Interviewer: The target is a DUF937 domain-containing protein from Gammaproteobacteria, possibly just one domain of it: MDLIELGAQLLSDNLGLTVDSDTIRSALSGLLGDGQGGIDLAGLASQMMASGGLQSALESWLGDGANAPISASSIMDILGEGNVADFAGKVGTDTGTAAQGLSDVLPQLMDKASSGGSLLQSSGGLGGLMNAASAFLK

The starting design is a 68-residue minibinder: SPAARRRARRRRQEAGARIWLRLSARAPREERRRLLEEKLREVRAGPDGEFEREMMRRLRRELERLAQ

The predicted pose of the binder on its target:
Amino acid sequence: MDLIELGAQLLSDNLGLTVDSDTIRSALSGLLGDGQGGIDLAGLASQMMASGGLQSALESWLGDGANAPISASSIMDILGEGNVADFAGKVGTDTGTAAQGLSDVLPQLMDKASSGGSLLQSSGGLGGLMNAASAFLK
Amino acid sequence: SPAARRRARRRRQEAGARIWLRLSARAPREERRRLLEEKLREVRAGPDGEFEREMMRRLRRELERLAQ
């Protein structure tokens, strides 16, 4: 499953978006994309690890247990308020609602990406996350 | 302060180690062995500090568990 496609579907369902699925996928790719058709999971993980309050949440999303919640305000911190606002405009909602939806969806995407099934086939999957973690060992 | 910066770096290193090891556990057994061995070589070739020695101990422990 394409993580952008999964994210777009989850957000559409969570927020009741009325715009077409291609618009949601395009907007989400602009917000979370790595410029290569995938999600910049390494960048997201790096931002969360650099934030002292989000390291535990990231660890929970990448583990086997239940995903710890993340706030809409934290979403704006790691993605950029302006970027979230641009996304919200493209999908026909407000910034706060978009941030809330992303707070529900991002943990699911990270958990799915860390499942490891297509490690070598995804630039933003398990390998990308491990590379991001490796940067903090130095 | 310098002490606060050292503690912050140590916390990031510890989180990185926990996350890396957790992610490595999701790889198939043969791939996980390869990842652990490569990381052990990398850490051993780098700085010689308390964090690195602890990381090497953790990596060796995981390799032992895979051999069982």
């Amino acid at each position: 499953m394409d993580l952008i496609e999964l994210g777009a579907q989850l957000l559409s369902d969570n927020l009741g978006l009325t715009v077409d699925s291609d618009t949601i996928r395009s907007a989400l790719s602009g917000l979370l994309g790595d410029g290569q058709g995938g999600i910049d999971l390494a960048g997201l993980a790096s931002q969360m690890m650099a934030s002292g309050g989000l390291q535990s949440a990231l660890e929970s999303w990448l583990g086997d247990g239940a995903n710890a919640p993340i706030s809409a305000s934290s979403i704006m911190d790691i993605l950029g308020e302006g970027n979230v606002a641009d996304f919200a405009g493209k999908v026909g909602t407000d910034t706060g609602t978009a941030a809330q939806g992303l707070s529900d969806v991002l943990p699911q995407l990270m958990d799915k990406a860390s499942s490891g099934g297509s490690l070598l086939q995804s630039s933003g999957g398990l390998g990308g996350l491990m590379n991001a973690a490796s940067a903090f060992l130095k | 302060s310098p002490a606060a910066r050292r503690r912050a770096r140590r916390r990031r290193q510890e989180a990185g180690a926990r996350i890396w090891l957790r992610l490595s556990a999701r790889a198939p057994r043969e791939e996980r062995r390869r990842l652990l061995e490569e990381k052990l070589r990398e850490v051993r070739a780098g700085p010689d500090g308390e964090f690195e020695r602890e990381m090497m101990r953790r990596l060796r422990r995981e390799l032992e568990r895979l051999a069982q």

Where do they meet?

Designer: The binder's first helix lies along a largely hydrophobic surface that includes the target's Met49, Leu58, Leu62, Leu126, Met130 and Leu137, bordered by the acidic Glu59, Asp64 and Asp111. Its other two helices add contacts. The structures are all models, so every effect on binding is a prediction. Each round is compared with the reference, the best design so far.

Interviewer: What happens with Arg9Trp and Leu23Phe, both in the first helix?

Designer: Predicted affinity is lower. Arg9 hydrogen-bonds to the backbone of the target's Lys138, and Leu23 nestles among its Leu62, Leu126, Leu129 and Met130. The variant cannot be placed reliably. A phenyl ring may crowd that patch, but either change could be responsible.

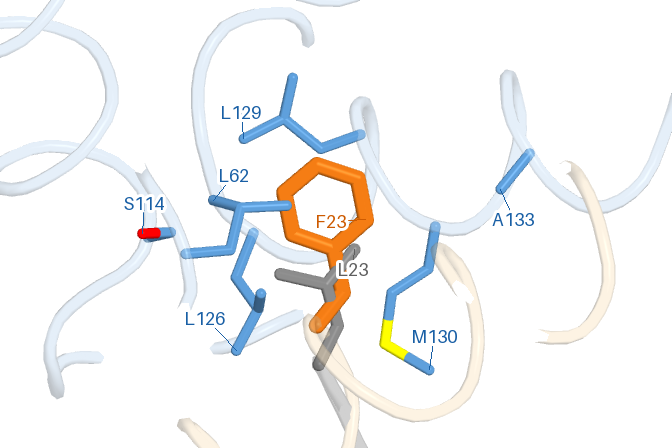
Leu23Phe near the target's Leu62, Leu126, Leu129 and Met130, with the old side chain gray, the new one orange and target residues blue. These views use one predicted model apiece and draw its polar contacts as dashes; the discussion ignores those that don't recur across predictions.

Interviewer: And Arg26Glu, further along that helix?

Designer: It is predicted to be tolerated. Arg26 forms salt bridges with the target's Asp64 and Asp111 and hydrogen-bonds to nearby backbone, whereas glutamate only rests against its Leu126. New salt bridges may compensate: binder Arg22 to target Asp64, and binder Glu42 to target Lys138. The reference stays.

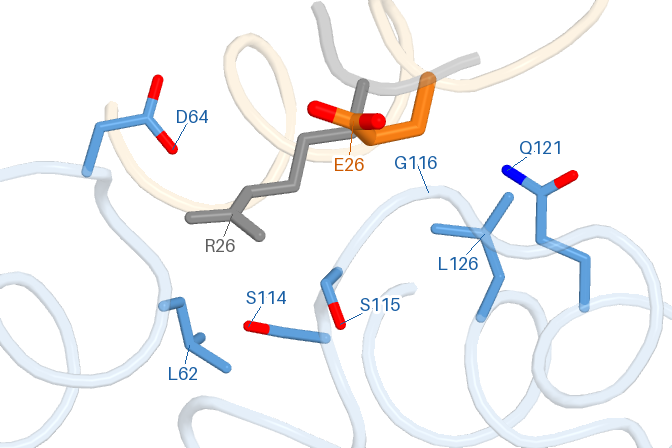
Arg26Glu with the target's Leu62, Asp64, Ser114 and Leu126.

Interviewer: What about Arg26Lys?

Designer: Predicted affinity is about the same, so it isn't adopted. Lysine keeps a hydrogen bond to the target's Leu62 backbone and lies against its Ser114 and Leu126, without the salt bridges. Those seem dispensable in this design.

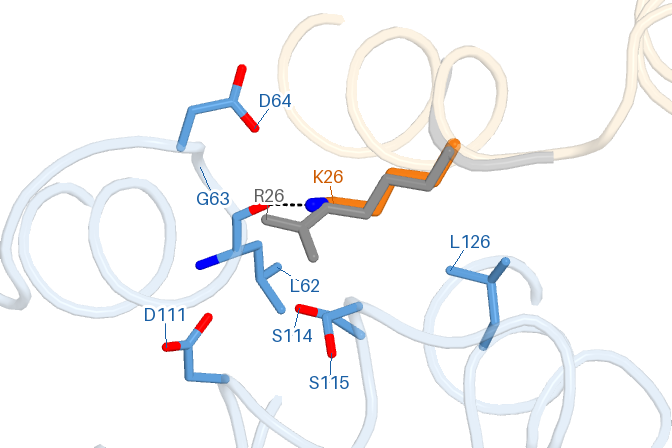
Arg26Lys with the target's Leu62, Asp64, Asp111, Ser114 and Leu126.

Interviewer: Arg57Ala, in the third helix?

Designer: The change is predicted to be tolerated, with no gain to keep. Neither side chain makes lasting contact with the target, which probably explains it.

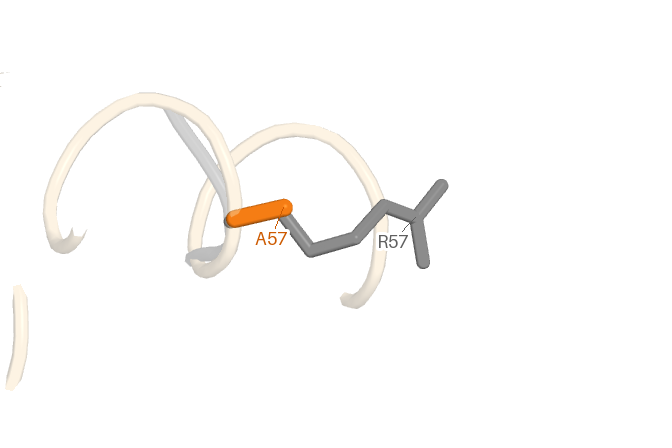
Arg57Ala, with no target residue near enough to draw.

Interviewer: How do Arg9Gln and Ala17Ile fare together?

Designer: They are predicted to be damaging. The model finds no dependable binding arrangement. Glutamine may be too short for Arg9's bond to the target's Lys138, or isoleucine too bulky where Ala17 grazes its Leu137.

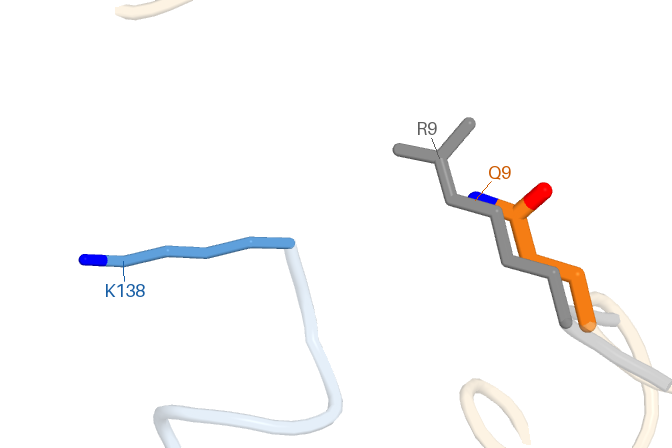
Arg9Gln beside the target's Lys138.

Interviewer: And Ala17Ile with Leu23Val?

Designer: This pair has lower predicted affinity, and its placement is uncertain. Valine might fall short of the hydrophobic patch that Leu23 fills, and it suits helices less well. Ala17Ile is also suspect, but never appears alone.

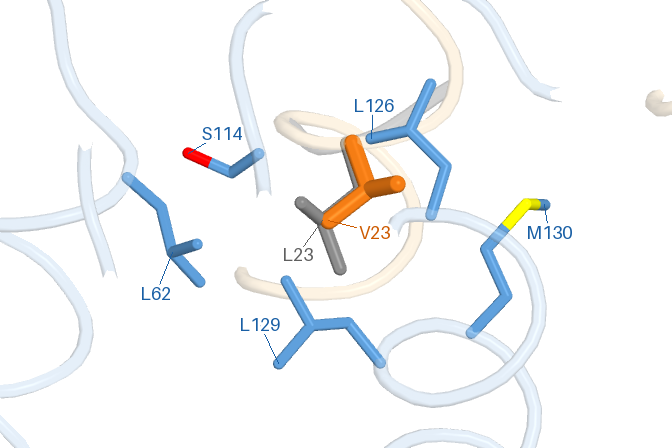
Leu23Val facing the target's Leu62, Leu126, Leu129 and Met130.

Interviewer: What does Arg12Asp do, in the first helix?

Designer: It leaves predicted affinity essentially unchanged, and the reference stands. Aspartate retains arginine's contact with the target's Phe136 and adds a hydrogen bond to its Gln55. Positive charge appears unnecessary here.

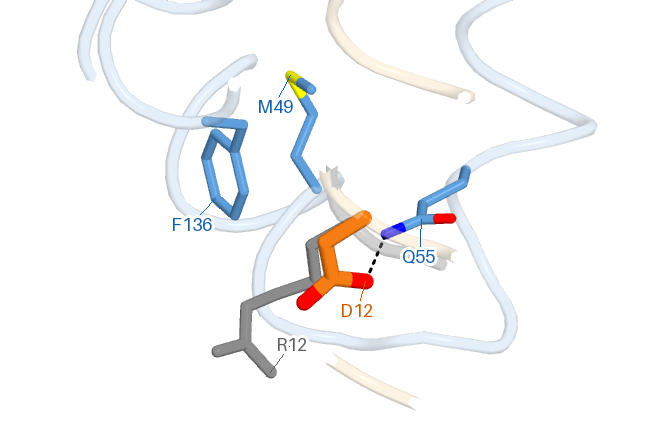
Arg12Asp near the target's Met49, Gln55 and Phe136.

Interviewer: Ser24Asp, in the same helix?

Designer: That is predicted to be severely damaging. Ser24 only brushes the target's Met130, and the variant has no trustworthy pose. So light a contact explains little, though a charge beside a hydrophobic surface may be costly to shield from water.

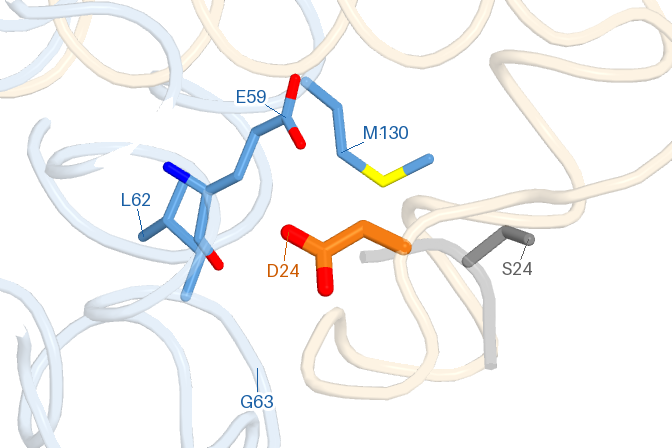
Ser24Asp, overlaid on the earlier design's pose, with the target's Glu59, Leu62, Gly63 and Met130.

Interviewer: What about Gly16Ala, midway along that helix?

Designer: It is predicted to be advantageous, and becomes the reference. Glycine hardly reaches the target's Met49, Ala133, Phe136 and Leu137, while alanine's methyl group sits against the last two. It probably fills a small gap, and alanine also stabilizes helices better than glycine.

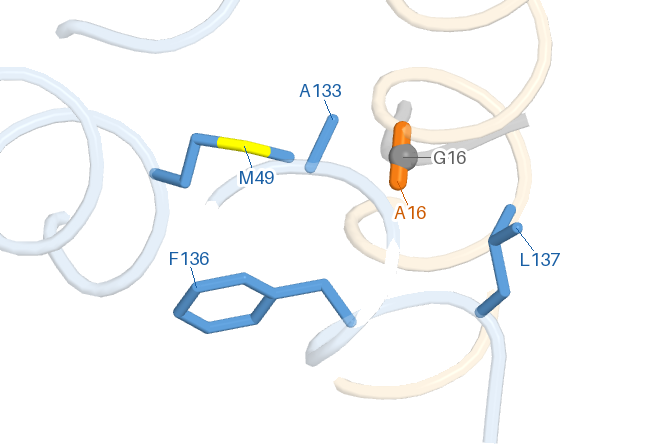
Gly16Ala among the target's Met49, Ala133, Phe136 and Leu137.

Interviewer: Leu35Tyr in the second helix, with Met55Ile in the third?

Designer: Predicted affinity is much lower. In the reference, Leu35 leans on the target's Met130 and Met55 skims its Leu137. The variant has no clear docking position. Tyrosine may be too large, or branched isoleucine may fit poorly.

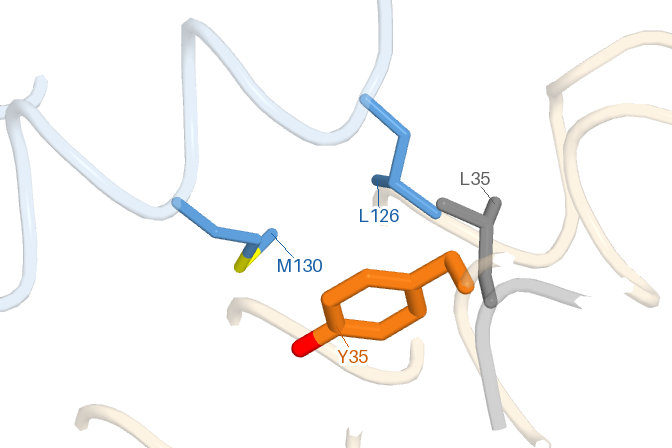
Leu35Tyr near the target's Leu126 and Met130.

Interviewer: And Leu35Ile with Met55Phe?

Designer: Together they give higher predicted affinity, and both enter the reference. Position 35 trades the target's Met130 for its Leu119, and Phe55 makes a fuller contact with its Leu137. The binder's Trp20 and Arg26 also adjust their contacts. Better hydrophobic fit is plausible, but neither change can take the credit alone.

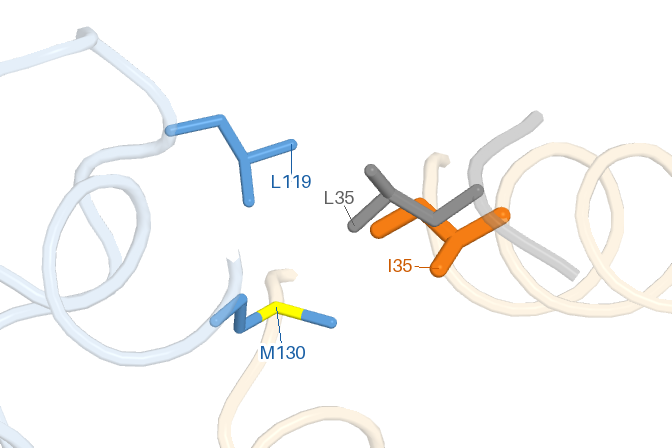
Leu35Ile with the target's Leu119 and Met130.

Interviewer: What comes of Arg18Glu and Phe55Thr?

Designer: The combination is predicted to be highly damaging, with no convincing complex. Arg18, in the first helix, forms a salt bridge with the target's Glu59, which glutamate would be expected to repel. Threonine also removes the ring covering the target's Leu137. Both could contribute.

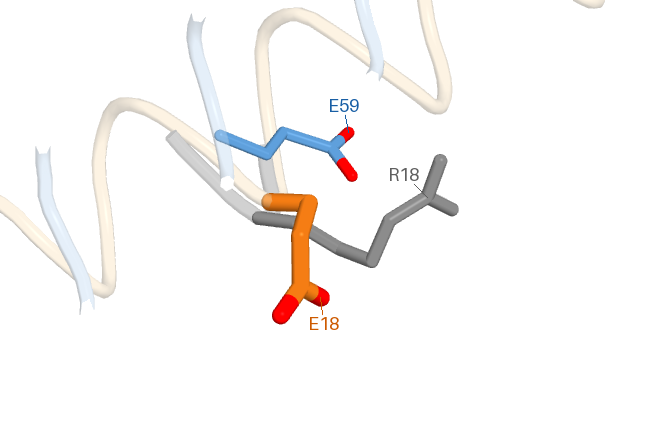
Arg18Glu beside the target's Glu59.

Interviewer: Ile19Met, next door?

Designer: Predicted affinity is far lower. Both residues touch the target's Met49 and Leu58, while methionine exchanges its Glu59 for Ala133. The binder's Arg26 also swaps a hydrogen bond. These modest shifts don't explain the size of the loss; perhaps isoleucine's stiffer, branched shape fits better.

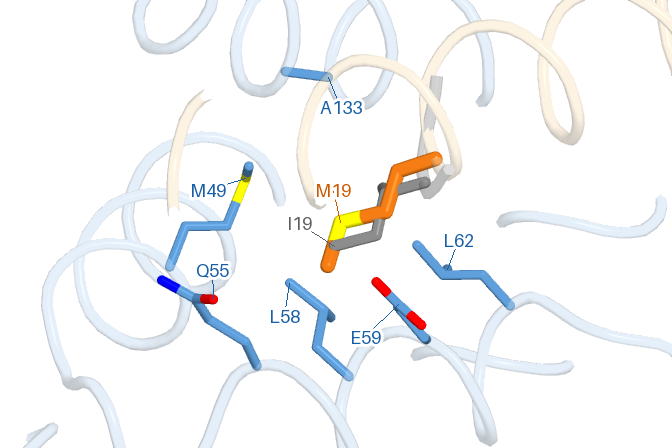
Ile19Met among the target's Met49, Leu58, Glu59, Leu62 and Ala133.

Interviewer: How about Arg11Gln and Arg22Asn, both in the first helix?

Designer: The pair is predicted to be advantageous and is carried forward. Position 11 remains at the fringe of the target's Gln55. Arg22 has a salt bridge and backbone hydrogen bond with the target's Glu59 and touches its Leu62 and Gly63, whereas asparagine keeps only Gly63. The binder's Arg26 regains a hydrogen bond to that glycine's backbone but loses other contacts. The gain has no obvious structural explanation, and the two changes can't be separated.

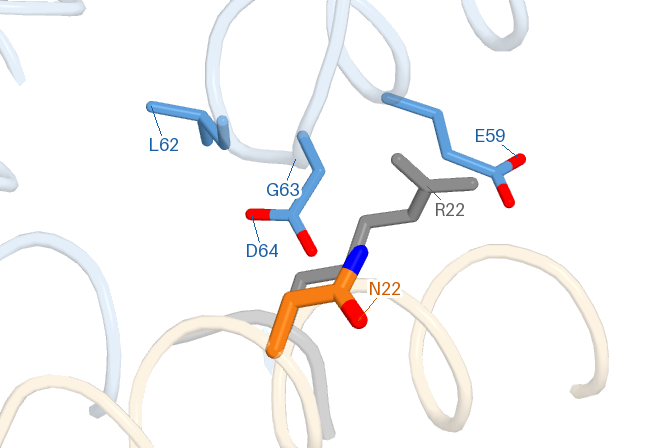
Arg22Asn near the target's Glu59, Leu62, Gly63 and Asp64.

Interviewer: And Asn22Arg with Arg26Lys?

Designer: Predicted affinity is lower than the reference's. Arg22 recovers its salt bridge to the target's Glu59, but Lys26 lacks arginine's bridge to the target's Asp111 and its hydrogen bonds to Gly63 and Ser114. Lysine was tolerated earlier, so the cost may come from position 22 or from the altered surroundings.

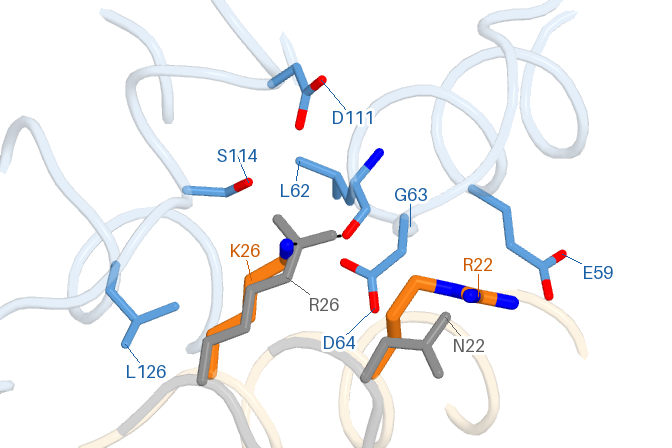
Asn22Arg and Arg26Lys with the target's Glu59, Leu62, Gly63, Asp111 and Ser114.

Interviewer: Trp20Phe in the first helix, with Lys39Leu in the second?

Designer: These are predicted to be very damaging, and the binder's position becomes uncertain. Trp20 covers the target's Met130 and Ala133, Lys39 lies against its Leu137, and both hydrogen-bond to its Ser134. Neither new side chain can donate such a bond, which may be the problem.

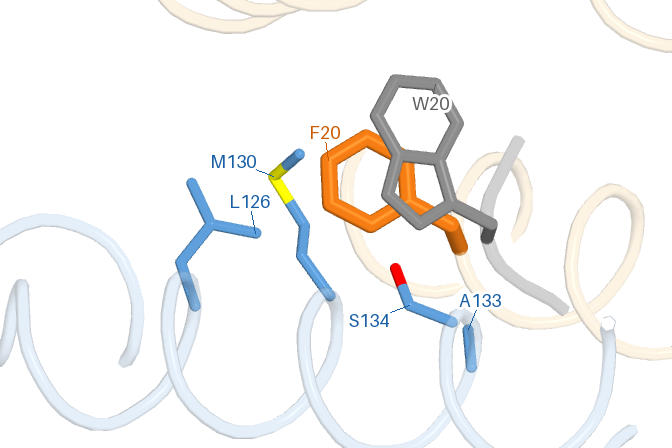
Trp20Phe near the target's Met130, Ala133 and Ser134.

Interviewer: What about Arg12Leu with Lys39Ser?

Designer: Much lower affinity is predicted, with no credible pose. Arg12 now touches the target's Gln55 and Phe136, and leucine lacks a polar group for the former. Serine is probably too short to reach the target's Ser134 and Leu137 as Lys39 does. Either could matter.

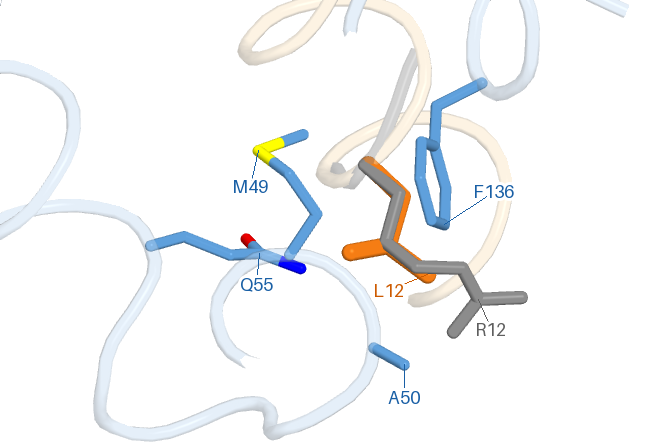
Arg12Leu, overlaid on the earlier design's pose, with the target's Met49, Ala50, Gln55 and Phe136.

Interviewer: And Arg12Ser with Pro28Ala?

Designer: They are predicted to be strongly damaging. No reliable arrangement emerges. Serine may lose Arg12's contacts, although short aspartate was tolerated earlier. Pro28, in the loop after the first helix, meets the target's Gly117, and alanine could loosen that loop.

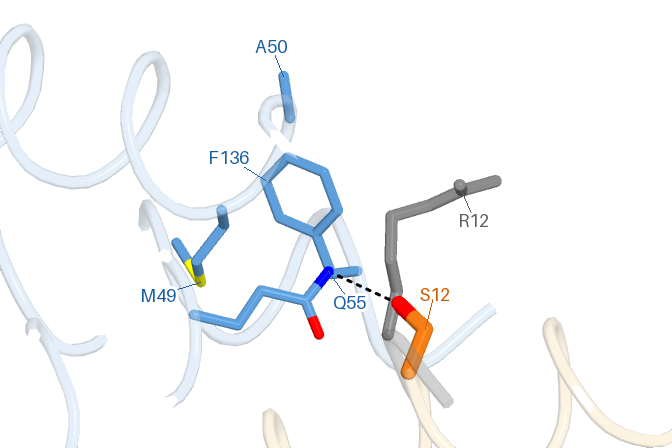
Arg12Ser near the target's Met49, Ala50, Gln55 and Phe136.

Interviewer: Which design comes out best overall?

Designer: The one carrying Arg11Gln, Gly16Ala, Arg22Asn, Leu35Ile and Met55Phe. Its modeled interface is confident, and its predicted affinity is far higher than at the start. Its sequence is: SPAARRRARRQRQEAAARIWLNLSARAPREERRRILEEKLREVRAGPDGEFEREFMRRLRRELERLAQ

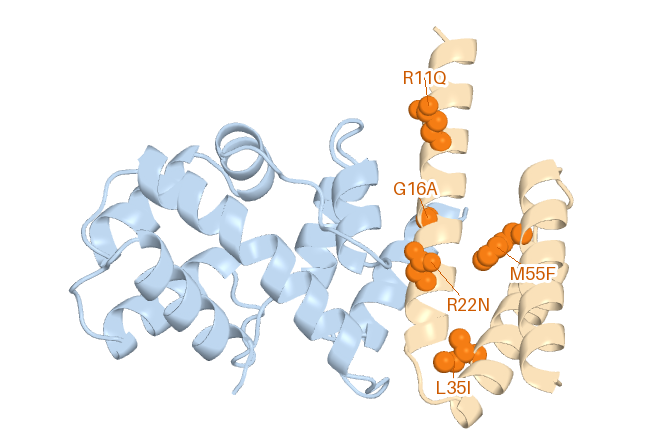
The whole final complex, with the target pale blue, the binder pale orange and side chains that differ from the start as orange spheres.

Interviewer: What does this target want from a binder?

Designer: The predictions favor a helix with closely fitted hydrophobic side chains: alanine at 16 against the target's Phe136 and Leu137, isoleucine at 19 against its Met49 and Leu58, and leucine at 23 between its Leu62 and Met130. From the other helices, Ile35 and Phe55, favored as a pair, cover the target's Leu119 and Leu137.

Around that core, they favor keeping the donors Trp20 and Lys39 for the target's Ser134, and Arg18 for its Glu59, though the evidence comes from paired changes. Asn22 with Gln11 is preferred to arginines, so extra salt bridges don't guarantee higher predicted affinity. Positions 12 and 26 each accept either charge in the starting design.

The clearest things to avoid are methionine at 19 and aspartate at 24. Less certainly, the predictions disfavor resizing Leu23, enlarging Ala17, and replacing Arg9 or Pro28.